# Substitutions in an antibody against phosphoribosylanthranilate isomerase

The target is N-(5'-phosphoribosyl)anthranilate isomerase from Geobacter metallireducens: MVRVKICGITSLEDALMAVEAGADALGFVFHEDSPRHVPPEQATGIIAGLPPFVQTVGLFVNRPIAYVNETAARCRIDLVQLHGDEPPEFCAAVERRVIKAFRVQDITSLDPIKHYRVAAHLLDAYSPKAYGGTGLTFNWDIAAAAKEFGPVILAGGLTPDNIREAVEAVNPYAVDVSGGVESAPGRKDAAKVREFIRRAKA

The starting antibody Fv: VH: QVQLQESGPGLVKPSETLSLTCTVSGFSLSTSELHWVRQAPGKGLEWLGVIDNAKYKFYNTPFTSRLTISVDTSKNQFSLKLSSVTAADTAVYYCARLGKGSKIHWGQGTLVTVSS VL: EIVLTQSPDFQSVTPKEKVTITCRASQSIDFAVHWYQQKPDQSPKLLIKHATRLESGIPSRFSGSGSGTDFTLTINSLEAEDAATYYCQQYFEYPQTFGQGTKLEIK

Here is the predicted structure of the unmutated complex.
């Protein structure tokens, strides 16, 4: 059974809804330029209201290690997701378990992965489509090949409509969704979240 | 016990390269960020740059063409080179360490004067 | 780059008084501020980390507050040994930057 991470949580209401729908992990974006950004003090309040068996993931993009580690400690974040150009050795300095994100463009996108010693590799398989998702299926095959290097979290362009195909094509450890289950940036649509999770775990 | 000690020539001629060494002990270079900070006489603190355990480097914007920071783990040293110096580079130069748990340690500083 | 503006630049203060020093960031930096004390011919000494946390070994008369763009260092009952220059520093992004400093002198 695939695990599901709902990323871009900005309110306790959306967090509790996602957990009730069966989310295994929630993502909190600490990147100010993101429309899904949440301030650390707000994330702290949300996380304090969560039941104990849901994982919390803090997402950072190219921030100094001191900020990453202090934010994770202050908010009581379980895992750190590094979504920028952070080198393998940066991951060793993080005081939490690490998820490292990689953008999938072609098979050579997998070359850097072998140098990382992290808990999971998040593969952003989004493809700007000219032809109705053909590039998305190609990138899923590349993401599936990454499983030889450890647990894979499939991300990028996932929606309730495509999640079954994605899970069947990749068979990942987990899937990650943000915009595909929203009513607006940073606000989750409860029906979409429930349907996404139901179909991912079917 | 954590120690950082800056060393180098106290006098450098204009247009030459300023070279400093920070000798360290009491911690692992592999888990530390090492910073250089300077302070011109009577002025405030100015951050110059950093090198982390991955030898990942960032330099303050005005110094990107003149500054090199490096580490030699076999000698427990990290180094600063600042090329093409002028009188404006006269300052006390500090090395500083950021370690786990936000532990911060400073060297005692070394004065470098740029003069003919 | 993030500019930190301290206020005041200089203050002459009487022992036992409450002193406040402010640091304003040009953009939100959350909690990512340290406060340092520097006496003549000495290295900076960390007082407050992460905006509000008193460093081990620092007297409890020192405290830090604020988040986002506005930060304050408070000395609740000034002592003669507190005559020094005080700096805020942000570590939210590179390049890291310092405020211009606030010099406290005893009347």
């Amino acid at each position: 059974m695939v695990r599901v991470k709902i990323c871009g949580i900005t309110s306790l209401e959306d967090a509790l809804m996602a957990v009730e729908a069966g989310a295994d992990a929630l993502g909190f974006v600490f990147h100010e330029d993101s429309p899904r950004h949440v301030p650390p003090e707000q994330a702290t309040g949300i996380i304090a209201g969560l039941p104990p068996f849901v994982q919390t993931v803090g997402l950072f993009v190219n921030r100094p290690i001191a900020y990453v580690n202090e934010t994770a400690a202050r908010c009581r974040i379980d895992l750190v997701q590094l979504h920028g150009d952070e080198p393998p050795e940066f991951c060793a300095a993080v005081e939490r378990r690490v998820i490292k994100a990689f953008r999938v463009q072609d098979i050579t996108s997998l070359d850097p992965i072998k140098h990382y010693r992290v808990a999971a590799h998040l593969l952003d398989a989004y493809s700007p489509k000219a032809y109705g998702g053909t590039g998305l299926t190609f990138n899923w095959d590349i993401a599936a090949a990454a499983k030889e290097f450890g647990p894979v979290i499939l991300a990028g362009g996932l929606t309730p409509d495509n999640i079954r195909e994605a899970v069947e094509a990749v068979n990942p450890y987990a899937v990650d969704v943000s915009g595909g289950v929203e009513s607006a940036p940073g606000r989750k649509d409860a029906a979409k979240v429930r349907e996404f999770i139901r179909r991912a775990k079917a | 016990q954590v120690q950082l000690q800056e060393s180098g020539p106290g006098l450098v001629k204009p247009s030459e390269t300023l070279s400093l060494t920070c000798t360290v002990s009491g911690f692992s270079l592999s888990t530390s960020e090492l910073h250089w900070v300077r302070q011109a006489p009577g002025k405030g603190l100015e951050w110059l740059g950093v090198i982390d355990n991955a030898k990942y480097k960032f330099y303050n914007t005005p110094f990107t063409s003149r500054l090199t920071i490096s580490v030699d783990t076999s000698k427990n040293q990290f180094s600063l080179k600042l090329s093409s110096v002028t009188a404006a580079d006269t300052a006390v130069y500090y090395c500083a360490r950021l370690g786990k748990g936000s532990k911060i340690h400073w060297g005692q500083g070394t004065l470098v004067t740029v003069s003919s | 780059e993030i500019v930190l503006t301290q206020s005041p630049d200089f203050q002459s203060v009487t022992p036992k008084e409450k002193v406040t020093i402010t640091c304003r960031a040009s953009q939100s930096i959350d909690f990512a501020v340290h406060w340092y004390q520097q006496k003549p011919d000495q290295s900076p000494k960390l007082l407050i980390k992460h905006a509000t946390r008193l460093e081990s070994g620092i007297p409890s008369r020192f405290s830090g507050s604020g988040s986002g763009t506005d930060f304050t260092l408070t000395i609740n009952s000034l002592e003669a040994e507190d005559a020094a220059t005080y700096y805020c520093q942000q570590y939210f992004e590179y390049p890291q930057t310092f405020g211009q400093g606030t010099k406290l002198e005893i009347k």

The site centers on the target's Arg63 to Arg74, a loop running into a helix. The light chain meets this stretch and nearby target Pro40, while the heavy chain reaches target Ile65, Pro87, Glu89 and Glu95. Numbering is sequential along each chain, with no antibody scheme applied.

Every structure and binding outcome here is predicted, not measured. Each design is compared with the parent sequence, the best one so far.

## Design 1: heavy Glu33 to Val, Ala54 to Tyr

The way I see it, this pair is a large predicted loss for binding. In the parent, heavy Glu33 rests against target Ile65 and heavy Ala54 against target Glu89. The variant has no reliable placement, so contacts cannot tell us which substitution is responsible. Neither is kept.

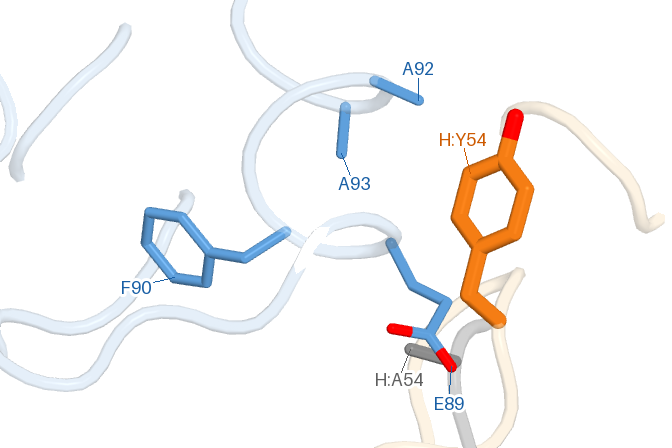
Heavy Ala54 to Tyr, with the old side chain gray, the new one orange, and target Glu89, Phe90, Ala92 and Ala93 blue. In every panel, a dashed line is a polar contact in that particular model; the text goes by what most predictions agree on, which may be fewer bonds.

## Design 2: light Thr52 to Asp, Glu93 to Asp

When these substitutions are modeled, the complex is stabilized. Light Thr52 has no consistent partner, whereas Asp grazes target Arg74. Light Asp93, though shorter than Glu, preserves the salt bridge to target Arg63. Pairing acids with both arginines may help, but neither substitution is tested alone. Both enter the parent sequence.

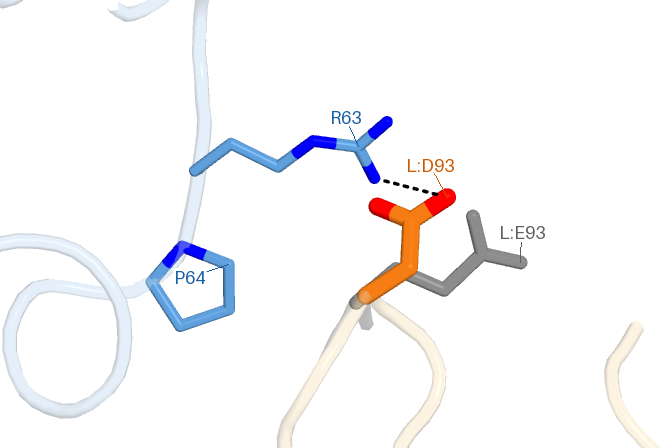
Light Glu93 to Asp beside target Arg63 and Pro64.

## Design 3: light Phe31 to Ser, Tyr94 to Trp

Following these substitutions, predicted binding is sharply reduced. Light Phe31 lies against target Pro40, Tyr67, Glu70, Thr71 and Arg74, and light Tyr94 against target Pro64. A small serine probably cannot cover the same surface, though Trp may also interfere. No dependable complex emerges, and the parent stands.

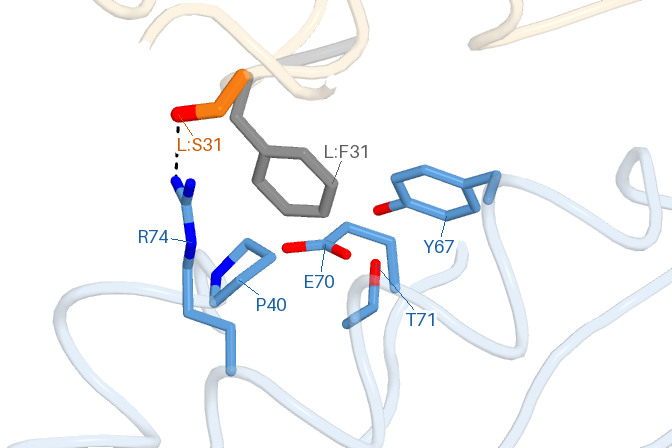
Light Phe31 to Ser among target Pro40, Tyr67, Glu70, Thr71 and Arg74.

## Design 4: light Phe31 to Arg, Phe92 to Tyr

I read this pair as a large loss for predicted binding. Light Phe92 contacts target Glu32, Arg63 and Tyr67 in the parent, but the variant's contacts are uncertain. Arg at light 31 would replace a nonpolar ring with positive charge near target Arg74, a plausible penalty. The pair is dropped.

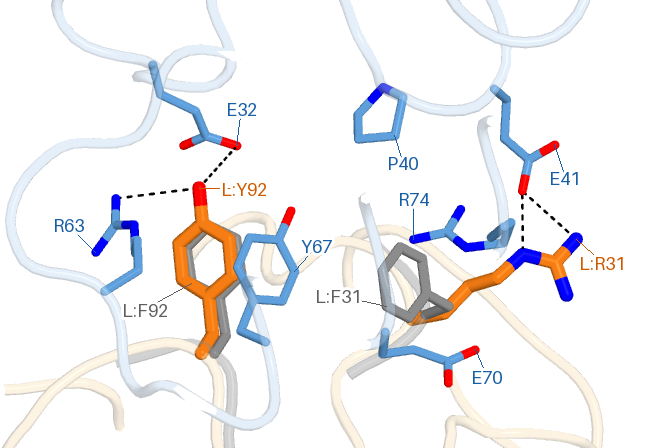
Light Phe31 to Arg and Phe92 to Tyr, with target residues including Glu32, Arg63, Tyr67 and Arg74.

## Design 5: light Phe31 to Met

Modeled alone, this substitution strongly destabilizes the complex and leaves its geometry unresolved. Methionine is hydrophobic too, so the patch around target Pro40 and Tyr67 seems to need the flat, rigid ring. That reading also fits Ser and Arg. Light Phe31 stays.

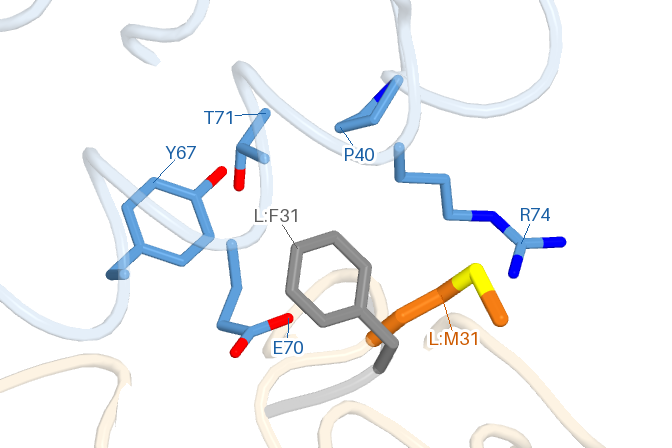
Light Phe31 to Met among target Pro40, Tyr67, Glu70, Thr71 and Arg74.

## Design 6: light Phe92 to Tyr, Asp93 to Ser, Tyr94 to Gln

Following these substitutions, predicted binding is enhanced. Light Tyr92 keeps the packing against target Arg63 and Tyr67, hydrogen bonds to target Glu32, and adds a backbone hydrogen bond to Arg63. Light Ser93 gives up the salt bridge and only brushes target Pro64, against which light Gln94 still packs. Elsewhere, light Asp52 gains a salt bridge to target Arg74.

The new bonds may outweigh the lost one, and all three substitutions carry forward. Since light Tyr92 is tolerated here, light Arg31 is the likelier culprit in design 4.

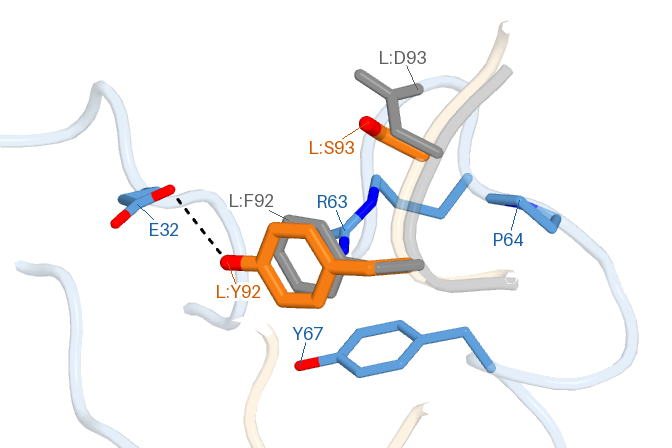
Light Phe92 to Tyr and Asp93 to Ser near target Glu32, Arg63, Pro64 and Tyr67.

## Design 7: light Arg53 to Phe

As I see it, this is a predicted loss for binding. Light Arg53 forms a salt bridge with target Glu70 despite the like charge of target Arg74 nearby. Phe finds no lasting contact, and heavy Glu33 also leaves target Ile65. Losing these without replacement probably explains the result, and Arg stays.

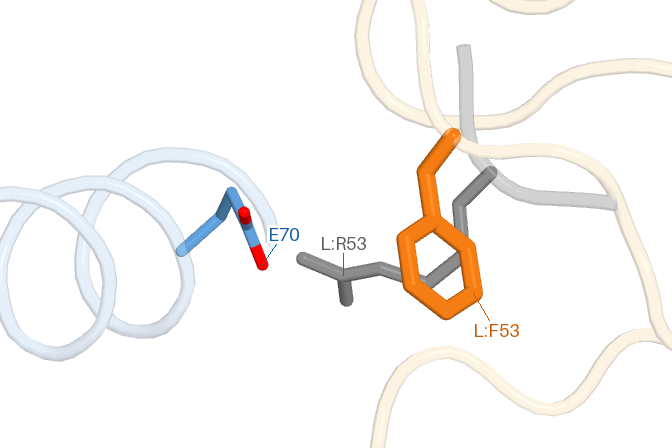
Light Arg53 to Phe beside target Glu70.

## Design 8: heavy Asp52 to Ile, light Ile29 to Val, light Arg53 to Thr

When these are modeled, the complex is about as stable as before. Heavy Asp52 only skims target Phe90, whereas Ile packs against target Ile65. Light position 29 has no regular contact either way. Light Thr53 loses the bridge to target Glu70. Also lost are heavy Glu33's packing and the backbone hydrogen bonds linking heavy Gly101 to target Glu95 and light His50 to target Arg74. The new hydrophobic contact may compensate. The parent is unchanged.

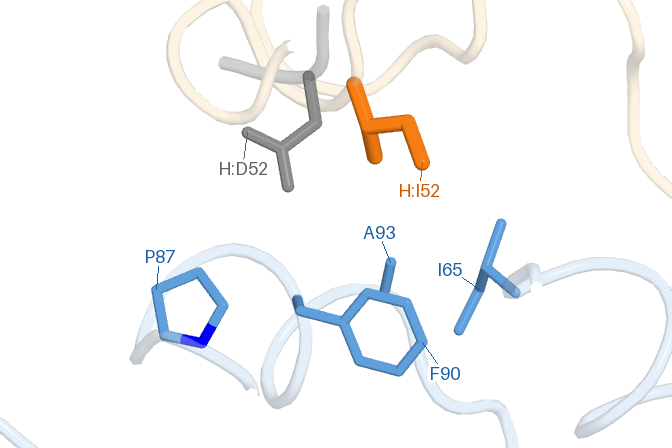
Heavy Asp52 to Ile with target Ile65, Pro87, Phe90 and Ala93.

## Design 9: light Ala32 to Asn, Arg53 to Lys, Gln96 to Thr

After these substitutions, computed binding falls steeply. In the parent, light Ala32 and Gln96 just reach target Tyr67 and Pro64, respectively. Lys retains the charge that pairs with target Glu70, so the old contacts offer no clear explanation, and the new ones cannot be assigned. None is kept.

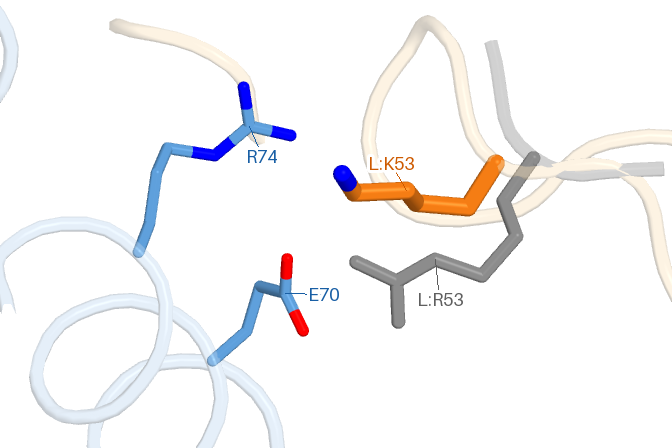
Light Arg53 to Lys near target Glu70 and Arg74.

## Design 10: heavy Glu33 to Trp, Asn53 to Pro

I take this pair as a large predicted loss. Heavy Glu33 and Asn53 sit against target Ile65 and Glu89, respectively. Trp may crowd the interface or Pro distort the loop, but the variant docks too uncertainly to tell. The parent stands.

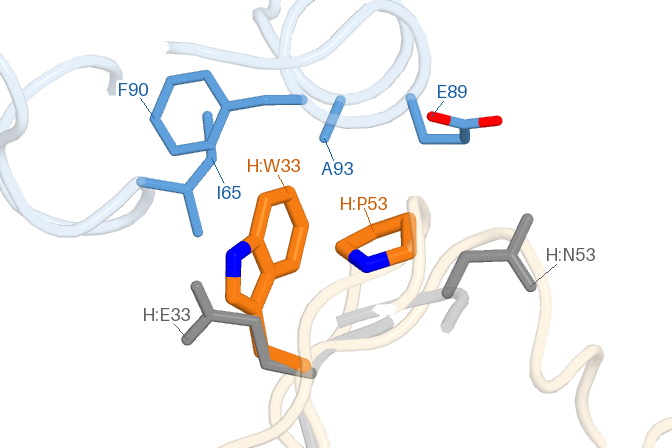
Heavy Glu33 to Trp and Asn53 to Pro, overlaid on the parent's pose, with target Ile65, Glu89, Phe90 and Ala93.

## Design 11: heavy Glu33 to Trp, light Asp30 to Ile, light Tyr92 to Glu

Once modeled, this combination greatly destabilizes the complex, leaving no trustworthy arrangement. Light Asp30 packs against target Pro40 and Tyr67 and hydrogen bonds to the latter, which an Ile side chain cannot do. Glu at light 92 removes a ring and could repel target Glu32. Heavy Trp33 may also contribute. All three are discarded.

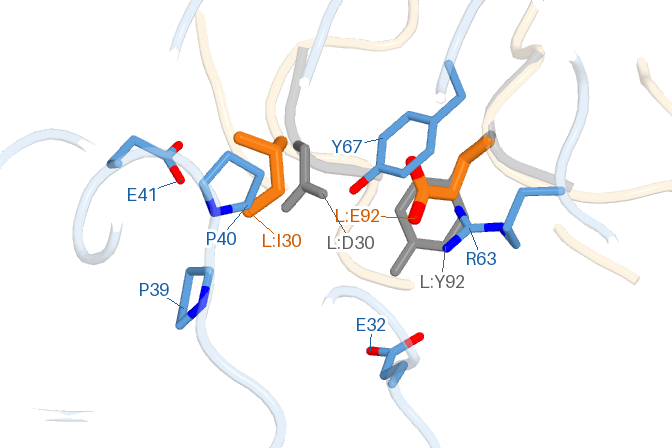
Light Tyr92 to Glu and Asp30 to Ile, overlaid on the parent's pose, with target residues including Glu32, Pro40, Arg63 and Tyr67.

## Design 12: light Ser28 to Glu, Asp52 to Met

Following this pair, predicted binding is greatly reduced. Light Ser28 grazes target Glu32, so Glu could bring like charges together, while Met cannot retain light Asp52's bridge to target Arg74. Without a credible complex, both remain inferences. Neither substitution is kept.

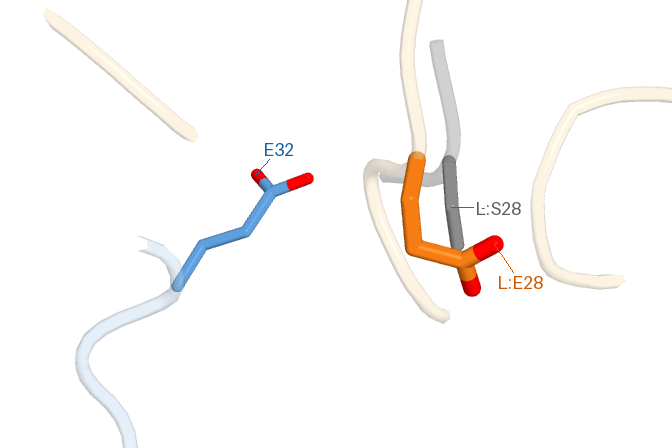
Light Ser28 to Glu beside target Glu32.

## Design 13: heavy Asn53 to Gly, light Gln27 to Tyr, light Asp30 to Thr

To my eye, this is a large loss for modeled binding. It puts at risk heavy Asn53's packing against target Glu89 and the hydrogen bonds from light Gln27 and Asp30 to target Glu32 and Tyr67, respectively. The variant's placement is too doubtful to apportion blame, and the parent remains.

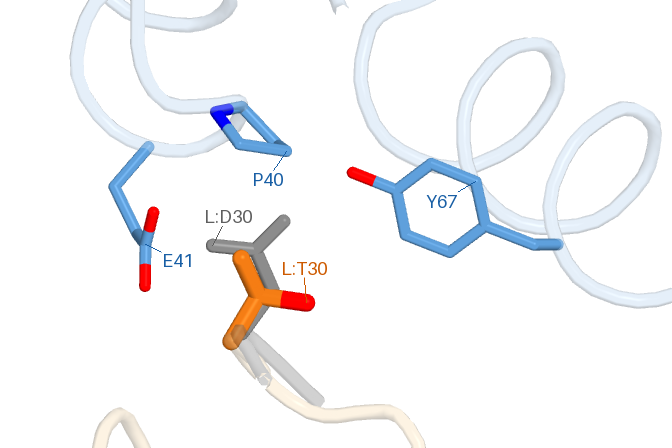
Light Asp30 to Thr, overlaid on the parent's pose, near target Pro40, Glu41 and Tyr67.

## Design 14: heavy Tyr56 to Arg

When this substitution is modeled, the complex is stabilized. Arg packs against target Pro87 as Tyr does, and its charge may suit neighboring target Asp85 and Glu86, although no salt bridge appears. Heavy Asn53 gains a hydrogen bond to the backbone of target Glu89 and heavy Ala54 meets target Phe90, while heavy Gly101 loses its bond to target Glu95. The substitution is kept.

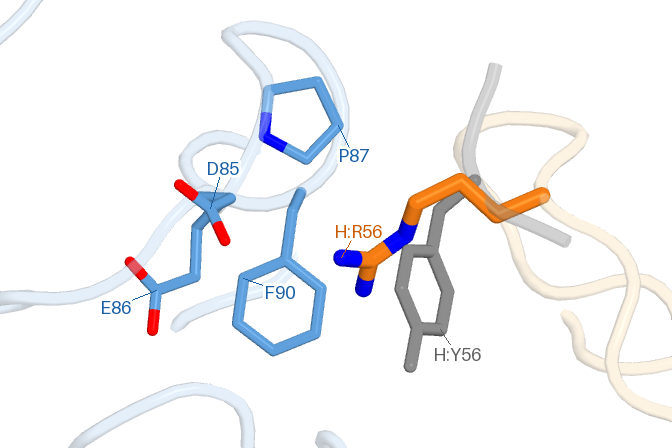
Heavy Tyr56 to Arg with target Asp85, Glu86, Pro87 and Phe90.

## What the target asks of a binder

Design 14, which also carries the changes accumulated through designs 2 and 6, is the best overall, with a confidently modeled interface and far better predicted binding than the start: VH: QVQLQESGPGLVKPSETLSLTCTVSGFSLSTSELHWVRQAPGKGLEWLGVIDNAKRKFYNTPFTSRLTISVDTSKNQFSLKLSSVTAADTAVYYCARLGKGSKIHWGQGTLVTVSS VL: EIVLTQSPDFQSVTPKEKVTITCRASQSIDFAVHWYQQKPDQSPKLLIKHADRLESGIPSRFSGSGSGTDFTLTINSLEAEDAATYYCQQYYSQPQTFGQGTKLEIK

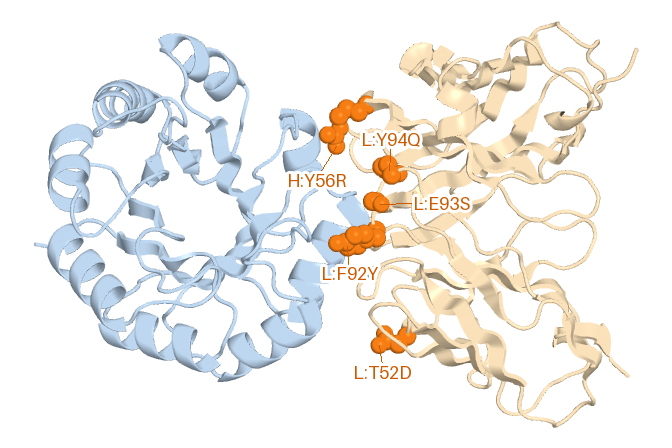
The final complex, with the target pale blue, the binder pale orange, and side chains that differ from the start as orange spheres.

The predictions favor aromatic packing around target Tyr67, supplied by light Phe31, Tyr91 and Tyr92. Around these rings they favor hydrogen bonding from light Asp30 to target Tyr67, light Gln27 and Tyr92 to target Glu32, and light His50 to target Glu70. Charges are best matched, with light Asp52 facing target Arg74, light Arg53 facing target Glu70, and heavy Arg56 beside the acidic loop at target Pro87. The salt bridge to target Arg63 appears dispensable when other bonds replace it.

The predictions argue most directly against removing the ring at light 31 or surrendering the bridge to target Glu70 without compensation. Trp at heavy 33, replacement of light Asp30, and acids near target Glu32 also look unfavorable, though that evidence comes only from combined substitutions.